Q: The target is an AMMECR1 domain-containing protein from Spirochaetaceae: MVCRALRRELLGYSRGLLEESLLGVPAPPLPRGDALLEEKRGLFVTLRLQGALRGCIGRIVAEVALPETLRHCTLEAAFGDRRFSPLTGEELSMLTIEHSLLSPPRPLAKAENLRLGVDGVIFSLGGARSVFLPEVALEQGWDTRALLEALARKAGLSPRAWRDSGARFQVFQTCHYGEDDRG

The starting binder is this nanobody, numbered sequentially along its chain: QVQLVESGGGSVQAGGSLRLSCAASGSVSRIIAMAWFRQAPGKGREGVAVIGNTAYEADAVKGRFTISQDNAKNTLYLQMNSLKPEDTAMYYCAADVSGKGNWFDDGGELFDYWGQGTQVTVSS

Folding the sequences together gives this model.
């Protein structure tokens, strides 16, 4: 759970980084004063321009503390998302920033217990790995079996591979917030 | 509810050319970007080219490969010129619908839809 004050501070940090890069103003202060800031949390930064997707970069599992992950994902969403040209300074006034913060992945003992629309899922078997975010199964109209078969296919395996005794599953949830949210 | 079918792979001598095609069907109006990935034996899957609002080709193929699309036919193309033995790989078409996690540089982990692949073999 991310309190509203911390959400506002994290969004301000993302915007400050973009302002530094595009307008040449001083770097924003690092967020501090919350234990969450020391955690290695997966995160997505989404940029929208007048409601339309303008960039979105993230990490499911982070290797560094949250402020560094946020910095990387913010700058990459703006300047390194290969689907779009780099963000420009003229776009800042029309831009909105959103974050999706991921809970730490936890083992799921029975794949059948996956909660559609709630759980993101990471599948692994041997050296193969795949992932779907929580919303994907609902967007696709999949039931649990269809989702698990799709996970196996995405990992380059037979659709039945999710049933292999060596198959491992982890689940996570997302907390989404953005600059247009009411405080 | 997007299906992707690759074609155009095959064997060619070094210096030759191939053109890969990927036909998209189903809910194609929702596609934000399409991309080509490749995987050689014993290596990780790597991004080759992506086209969304703009086109990008990876450094290893820039100047030799060109990504393009024909929206009227919902078809993605990869023109591969000056082929080298190092280009030998299974080539995959992928489509991004969700808009999240465009991981082109990280093997495409969050691209939503994938084709079955088409083999390209370049002999010296």
């Amino acid at each position: 759970m991310v309190c509203r004050a911390l959400r506002r501070e994290l969004l301000g940090y993302s915007r400050g980084l973009l302002e530094e890069s595009l307008l040449g103003v001083p770097a924003p202060p690092l967020p501090r004063g919350d234990a969450l800031l020391e955690e290695k949390r997966g995160l997505f930064v989404t940029l929208r321009l007048q409601g339309a997707l303008r960039g979105c970069i993230g990490r499911i599992v982070a290797e560094v503390a949250l402020p560094e992950t946020l910095r990387h994902c913010t700058l990459e969403a703006a300047f390194g998302d290969r689907r779009f040209s780099p963000l420009t300074g003229e776009e800042l006034s029309m831009l909105t920033i959103e974050h999706s913060l991921l809970s730490p992945p936890r083992p799921l003992a029975k794949a059948e217990n996956l909660r559609l629309g709630v759980d993101g899922v990471i599948f692994s078997l041997g050296g193969a790995r795949s992932v779907f975010l929580p919303e994907v199964a609902l967007e696709q109209g999949w039931d649990t079996r269809a989702l698990l078969e799709a996970l196996a296919r995405k990992a380059g395996l037979s659709p039945r591979a999710w049933r292999d005794s060596g198959a491992r599953f982890q689940v996570f949830q997302t907390c989404h917030y953005g600059e247009d949210d009411r405080g | 509810q997007v299906q992707l079918v690759e074609s155009g792979g095959g064997s060619v001598q070094a210096g030759g050319s191939l053109r890969l095609s990927c036909a998209a069907s189903g809910s194609v109006s929702r596609i934000i970007a399409m991309a080509w990935f490749r995987q050689a034996p014993g290596k990780g899957r790597e991004g080759v080219a992506v086209i969304g609002n703009t086109a990008y080709e990876a450094d290893a193929v820039k100047g030799r490969f060109t990504i393009s699309q024909d929206n009227a036919k919902n078809t993605l193309y990869l023109q591969m010129n000056s082929l080298k033995p190092e280009d030998t790989a299974m080539y995959y078409c992928a489509a991004d619908v969700s808009g999240k996690g465009n991981w082109f540089d990280d093997g495409g982990e969050l691209f939503d839809y994938w084709g079955q692949g088409t083999q390209v073999t370049v002999s010296s």

A: Every structure and binding outcome discussed here comes from computational prediction, not from measurement.

Q: Does N53S+F104E+D112L in the nanobody damage predicted binding to the target?

A: It doesn't; predicted binding improves, and this variant becomes the working design. In CDR2, S53 keeps the backbone hydrogen bond to target R83 and the contact with target F84, adding a bond to the R83 backbone. Its neighbour T54 gains hydrogen bonds to that same loop. In CDR3, E104 lies against target R82 as phenylalanine did, but also forms a salt bridge. L112 settles against hydrophobic target F132 and V136, which aspartate only grazed. Any of these could contribute.

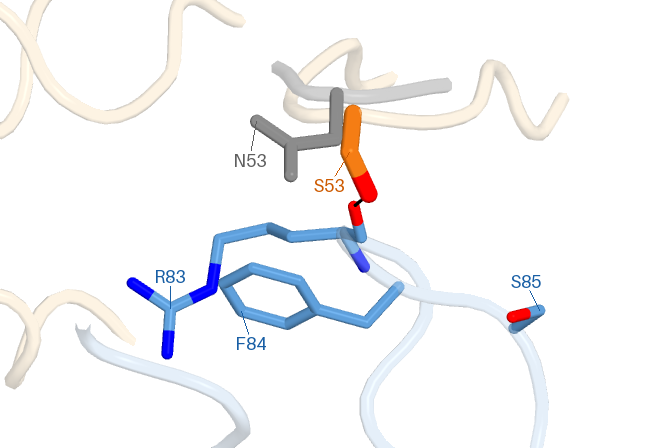
N53S beside target R83, F84 and S85, with the old side chain in gray, the new one in orange and target residues in blue. Here and below, any dashes link polar atoms that lie close in one sampled model; the discussion ignores those that don't recur across predictions.

Q: Is predicted binding gained or reduced with I32L+F111R?

A: Greatly reduced. In the working design, I32 in CDR1 touches target L53, and the backbone of F111 in CDR3 hydrogen-bonds to target K154. The variant cannot be placed reliably, so its contacts are unknown. An arginine near that lysine might be repelled, but the change at binder position 32 could matter too.

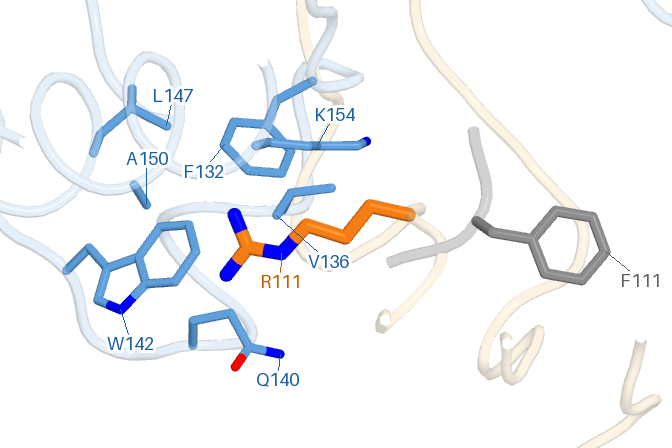
F111R laid onto the working design's pose, near target F132, V136, W142 and K154.

Q: In the computational model, does G99V+L110K tighten or loosen the complex?

A: It loosens the modelled complex severely, leaving no trustworthy arrangement. Both positions are in CDR3, where the G99 backbone bonds to target R83 and L110 nestles among target F44, I60, V131 and L133. Lysine would bring a charge into that hydrophobic patch, and valine may crowd a spot suited to glycine. Either could explain the loss.

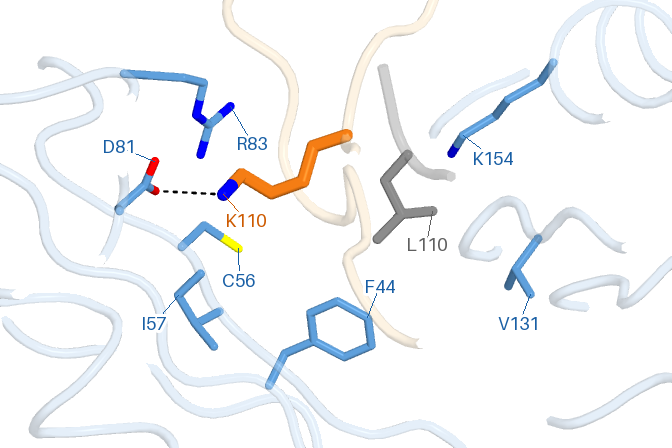
L110K with target residues including F44, R83, V131 and K154.

Q: Choose one label for T54G+K100R: beneficial, detrimental, or neutral.

A: Detrimental, according to the prediction. Binder T54 hydrogen-bonds to the backbone of target R82, R83 and F84 and leans on F84, whereas glycine only skims this loop. In CDR3, R100 retains lysine's contacts with target F44, C56 and L133 and adds a hydrogen bond to target S100. The lost CDR2 contacts seem the likelier cause, although neither substitution is tested alone.

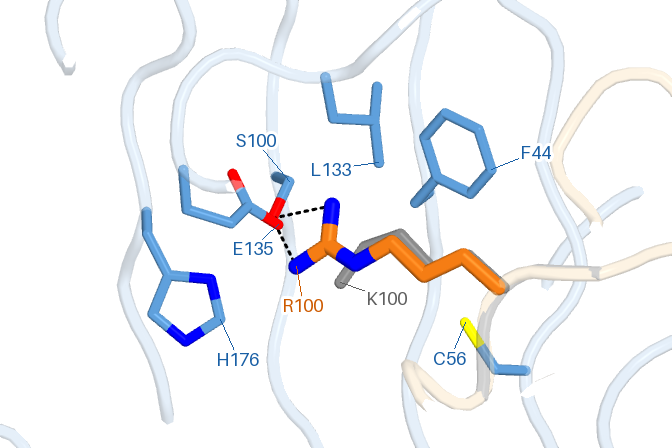
K100R among target F44, C56, S100, L133 and E135.

Q: Identify the impact of I32F+G99H on predicted binding strength.

A: Predicted strength decreases sharply. Binder F32 loses isoleucine's contact with target L53 and finds no lasting replacement. Binder H99 reaches L53 instead and keeps its backbone bond to target R83. New contacts with target G58 and Q140 appear elsewhere, but binder T54 loses hydrogen bonds to target R83 and F84. The larger rings may disturb how the binder's loops sit.

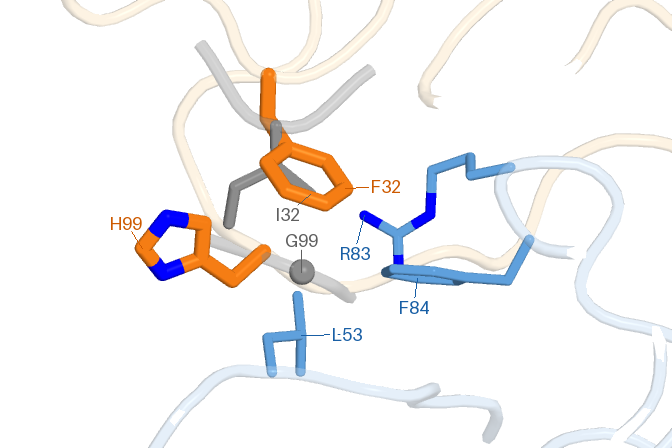
G99H and I32F with target L53, R83 and F84.

Q: Assess whether V50H+F111W+Y113E damages binding in the model.

A: It does; modelled binding suffers badly. Beforehand, V50 in CDR2 rests against target R82, while in CDR3 the F111 backbone bonds to target K154 and Y113 bonds to target Q140. No dependable structure emerges for the variant, so contacts cannot show whether the added bulk or the new charge is responsible.

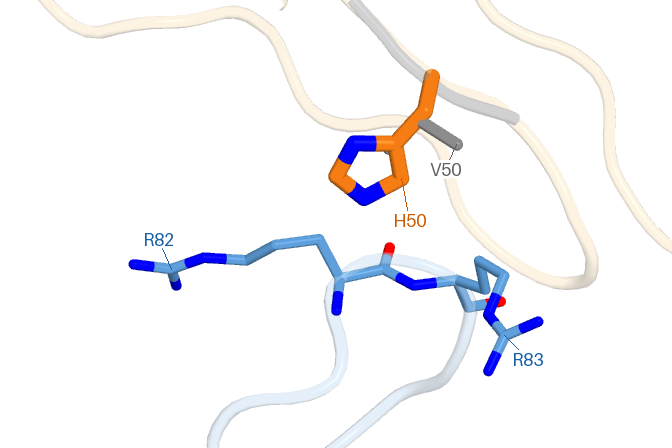
V50H superimposed on the working design's pose, beside target R82 and R83.

Q: With Y56Q+K100M, is binding expected to be gained or reduced?

A: Reduced, by a large predicted margin. Q56 in CDR2 still meets target R82, as tyrosine did. Binder M100 keeps target F44 and C56 but lets go of L133. Binder A33 also loses target R83, while binder W114 picks up target K154. These modest shifts don't fully explain the drop; losing the aromatic ring or the positive charge may matter.

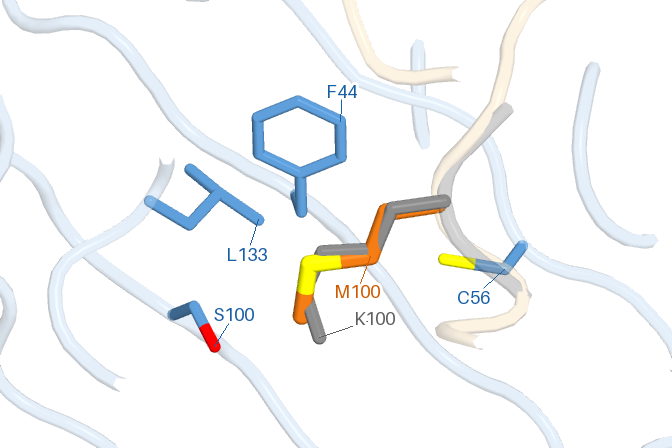
K100M with target F44, C56, S100 and L133.

Q: Does W103P+E104K tighten or loosen the modelled complex?

A: Neither; it is about unchanged, and the working design stays. In CDR3, proline gives up tryptophan's contact with target R82, and lysine replaces the salt bridge to R82 with a nearby like charge. Both look unfavourable, so the tolerance suggests that these particular contacts contribute little.

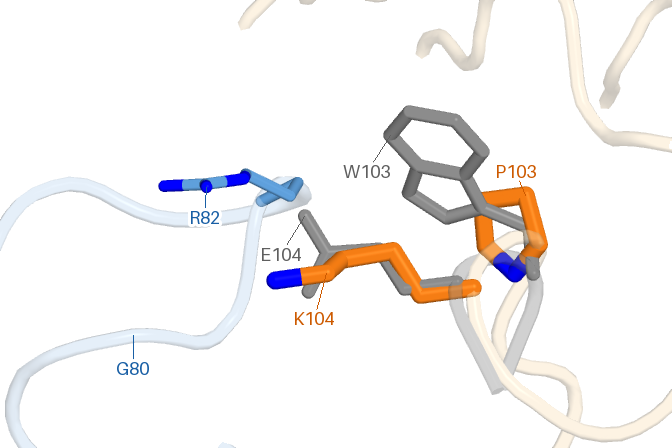
E104K and W103P near target G80 and R82.

Q: Would you label T54V+W103F beneficial, detrimental, or neutral?

A: Beneficial in the prediction, and both substitutions enter the working design. Valine has roughly threonine's shape without the hydroxyl. Binder V54 sheds several hydrogen bonds, yet preserves the backbone pairing with target R83 and the contact with target F84. Binder F103 covers target R82 as tryptophan did. Shape may count for more than polarity at position 54, though the contacts don't reveal the source of the gain.

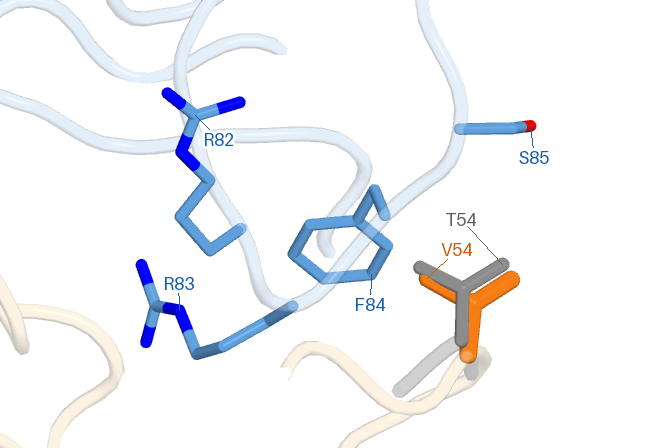
T54V alongside target R82, R83, F84 and S85.

Q: What impact does I32S+V54Q+G99L have on computed binding strength?

A: Computed strength falls steeply, and the binder's placement becomes uncertain. The substitutions remove the branched hydrophobic side chains that meet target L53 and F84, and enlarge the glycine that bonds to target R83. Valine, histidine and now leucine at binder position 99 all accompany large losses. That suggests a need for glycine, although other substitutions are present each time.

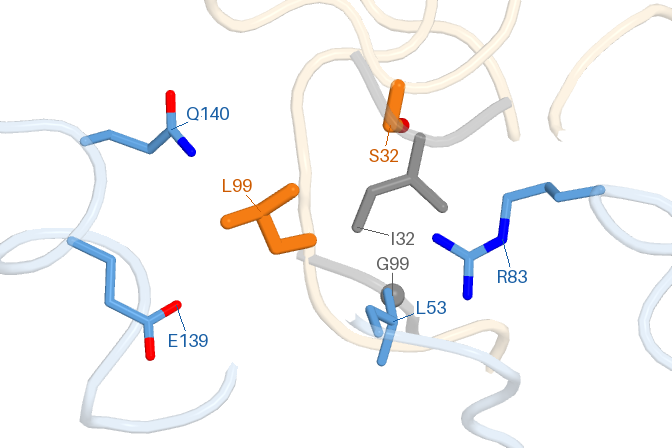
G99L and I32S with target L53, R83, E139 and Q140.

Q: Is E104A+F111I predicted to damage binding?

A: It isn't; predicted binding is roughly stable, and the working design stays. Binder A104 loses the salt bridge to target R82, and binder I111 only grazes target K154, where phenylalanine's backbone made a hydrogen bond. Elsewhere, binder E109 gains contact with target V131, while binder S53 loses target F84. Again, the charge pair at 104 seems dispensable.

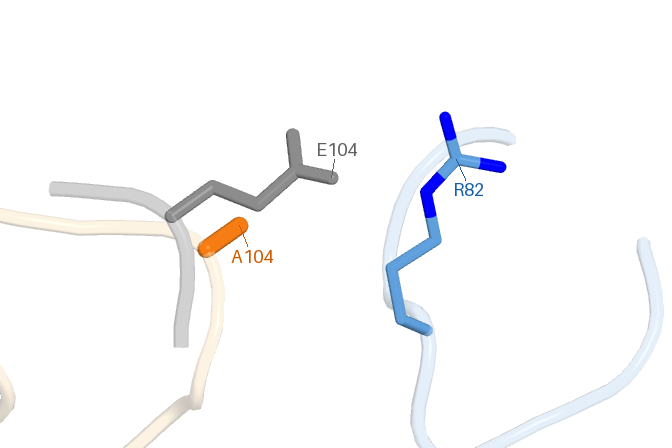
E104A beside target R82.

Q: Is predicted binding gained or reduced with G52A+Y56R+L110V?

A: Heavily reduced, and the binder shifts position. In CDR2, A52 presses on target R83, which glycine hardly reached, and R56 keeps target R82 while bonding to the target F84 backbone. However, binder S53 loses its hold on that loop, and binder K100 ends up near the like-charged target R48. Binder V110 no longer reaches leucine's hydrophobic patch. Crowding in CDR2 and a shorter side chain at 110 are both plausible causes.

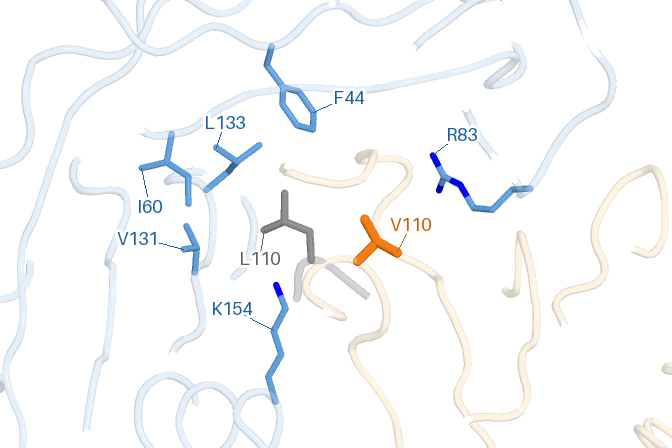
L110V with target F44, I60, R83, V131, L133 and K154.

Q: In the model, does L112D+Y113F make the complex tighter or looser?

A: It tightens the modelled complex, making this the working design. Binder position 112 returns to its original aspartate, giving up close contact with target F132, V136 and Q140. Binder F113 trades tyrosine's hydrogen bond to target Q140 for packing against Q140 and W142. Elsewhere, the backbone of framework Q1 bonds to target Q140, and binder K100 forms a salt bridge with target E135. A purely hydrophobic ring may suit the site beside W142, and leucine at 112 appears dispensable here.

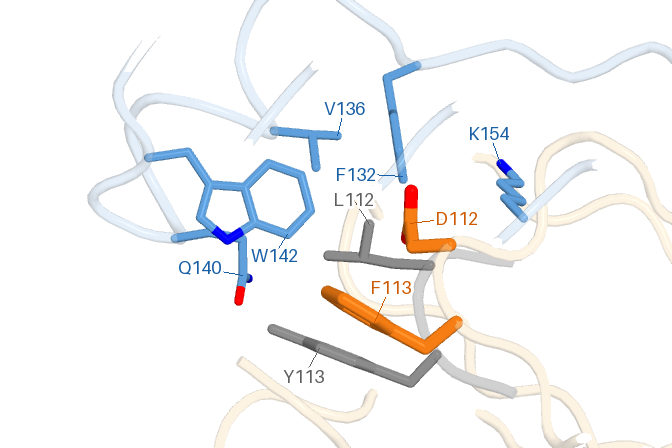
L112D and Y113F with target F132, V136, Q140, W142 and K154.

Q: Which label fits V97T+L110M: beneficial, detrimental, or neutral?

A: Neutral; the modelled complex holds about as well, so the working design is retained. In CDR3, position 97 only brushes target Q140 with either side chain. Binder M110 maintains leucine's contacts with target F44 and L133 and also reaches I60. Methionine is probably long and hydrophobic enough to stand in for leucine.

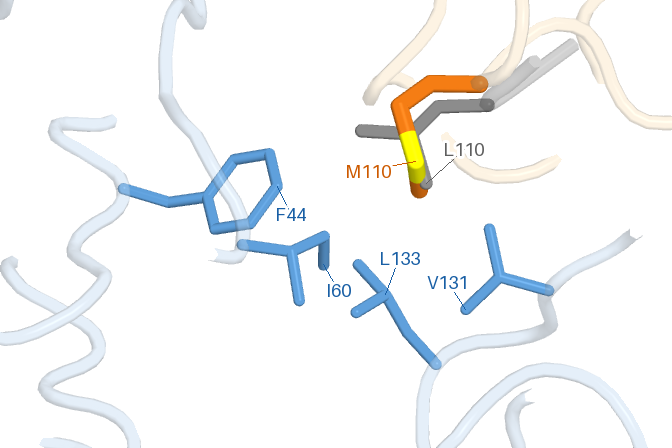
L110M among target F44, I60, V131 and L133.

Q: Identify the impact of Y56W+E109Y on predicted binding strength.

A: Predicted strength decreases. Binder W56 stays against target R82. In CDR3, Y109 keeps the contact with target V131 and the backbone bond to target K154, and adds target I60, but forfeits the salt bridge to target R129. Binder L110 and W114 also lose target L133 and K154, respectively. The missing charge pair may be the cost, though tryptophan's bulk cannot be excluded.

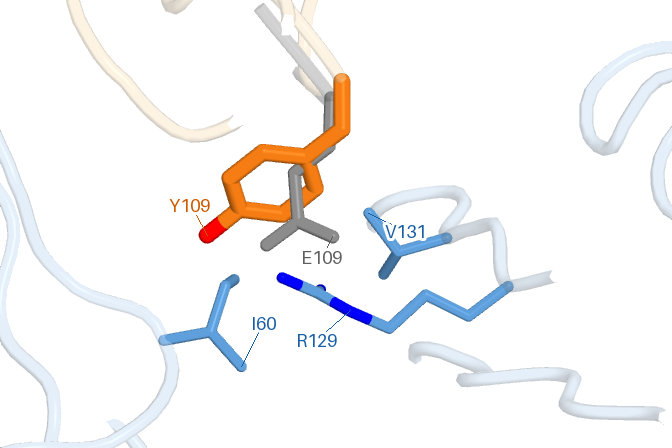
E109Y beside target I60, R129 and V131.

Q: Which design comes out best overall?

A: The one carrying N53S+T54V+W103F+F104E+Y113F relative to the start. It is predicted to bind far better than the starting nanobody, with a confidently modelled interface. Its sequence is: QVQLVESGGGSVQAGGSLRLSCAASGSVSRIIAMAWFRQAPGKGREGVAVIGSVAYEADAVKGRFTISQDNAKNTLYLQMNSLKPEDTAMYYCAADVSGKGNFEDDGGELFDFWGQGTQVTVSS

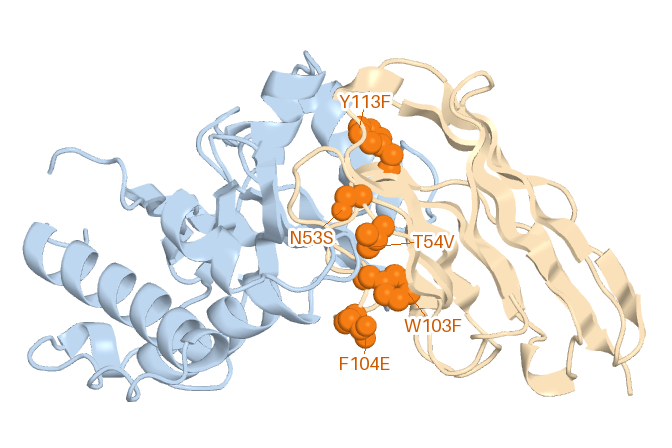
The whole final complex, with the target pale blue, the binder pale orange and side chains that differ from the start as orange spheres.

Q: What does this target want from a binder?

A: The predictions favor a close fit around the target loop from R82 to S85. Small, polar S53 and compact, branched V54 on the binder pair with its backbone, binder D96 supplies an acid for target R83, and binder V50 and Y56 flank target R82. Binder positions 103 and 104 are more forgiving.

They also favor leucine or methionine at binder position 110 for the patch around target F44 and L133. Lysine at 100 offers that patch a long carbon chain and target E135 a positive charge. Glutamate at 109 complements target R129, phenylalanine at 113 suits target Q140 and W142, and isoleucine at 32 meets target L53.

The predictions argue against enlarging binder G99, replacing I32 or Y56, stripping position 54 to glycine, making 110 short or charged, or removing the charge at 100 or 109. Because every variant combines substitutions, these preferences for individual positions remain inferences.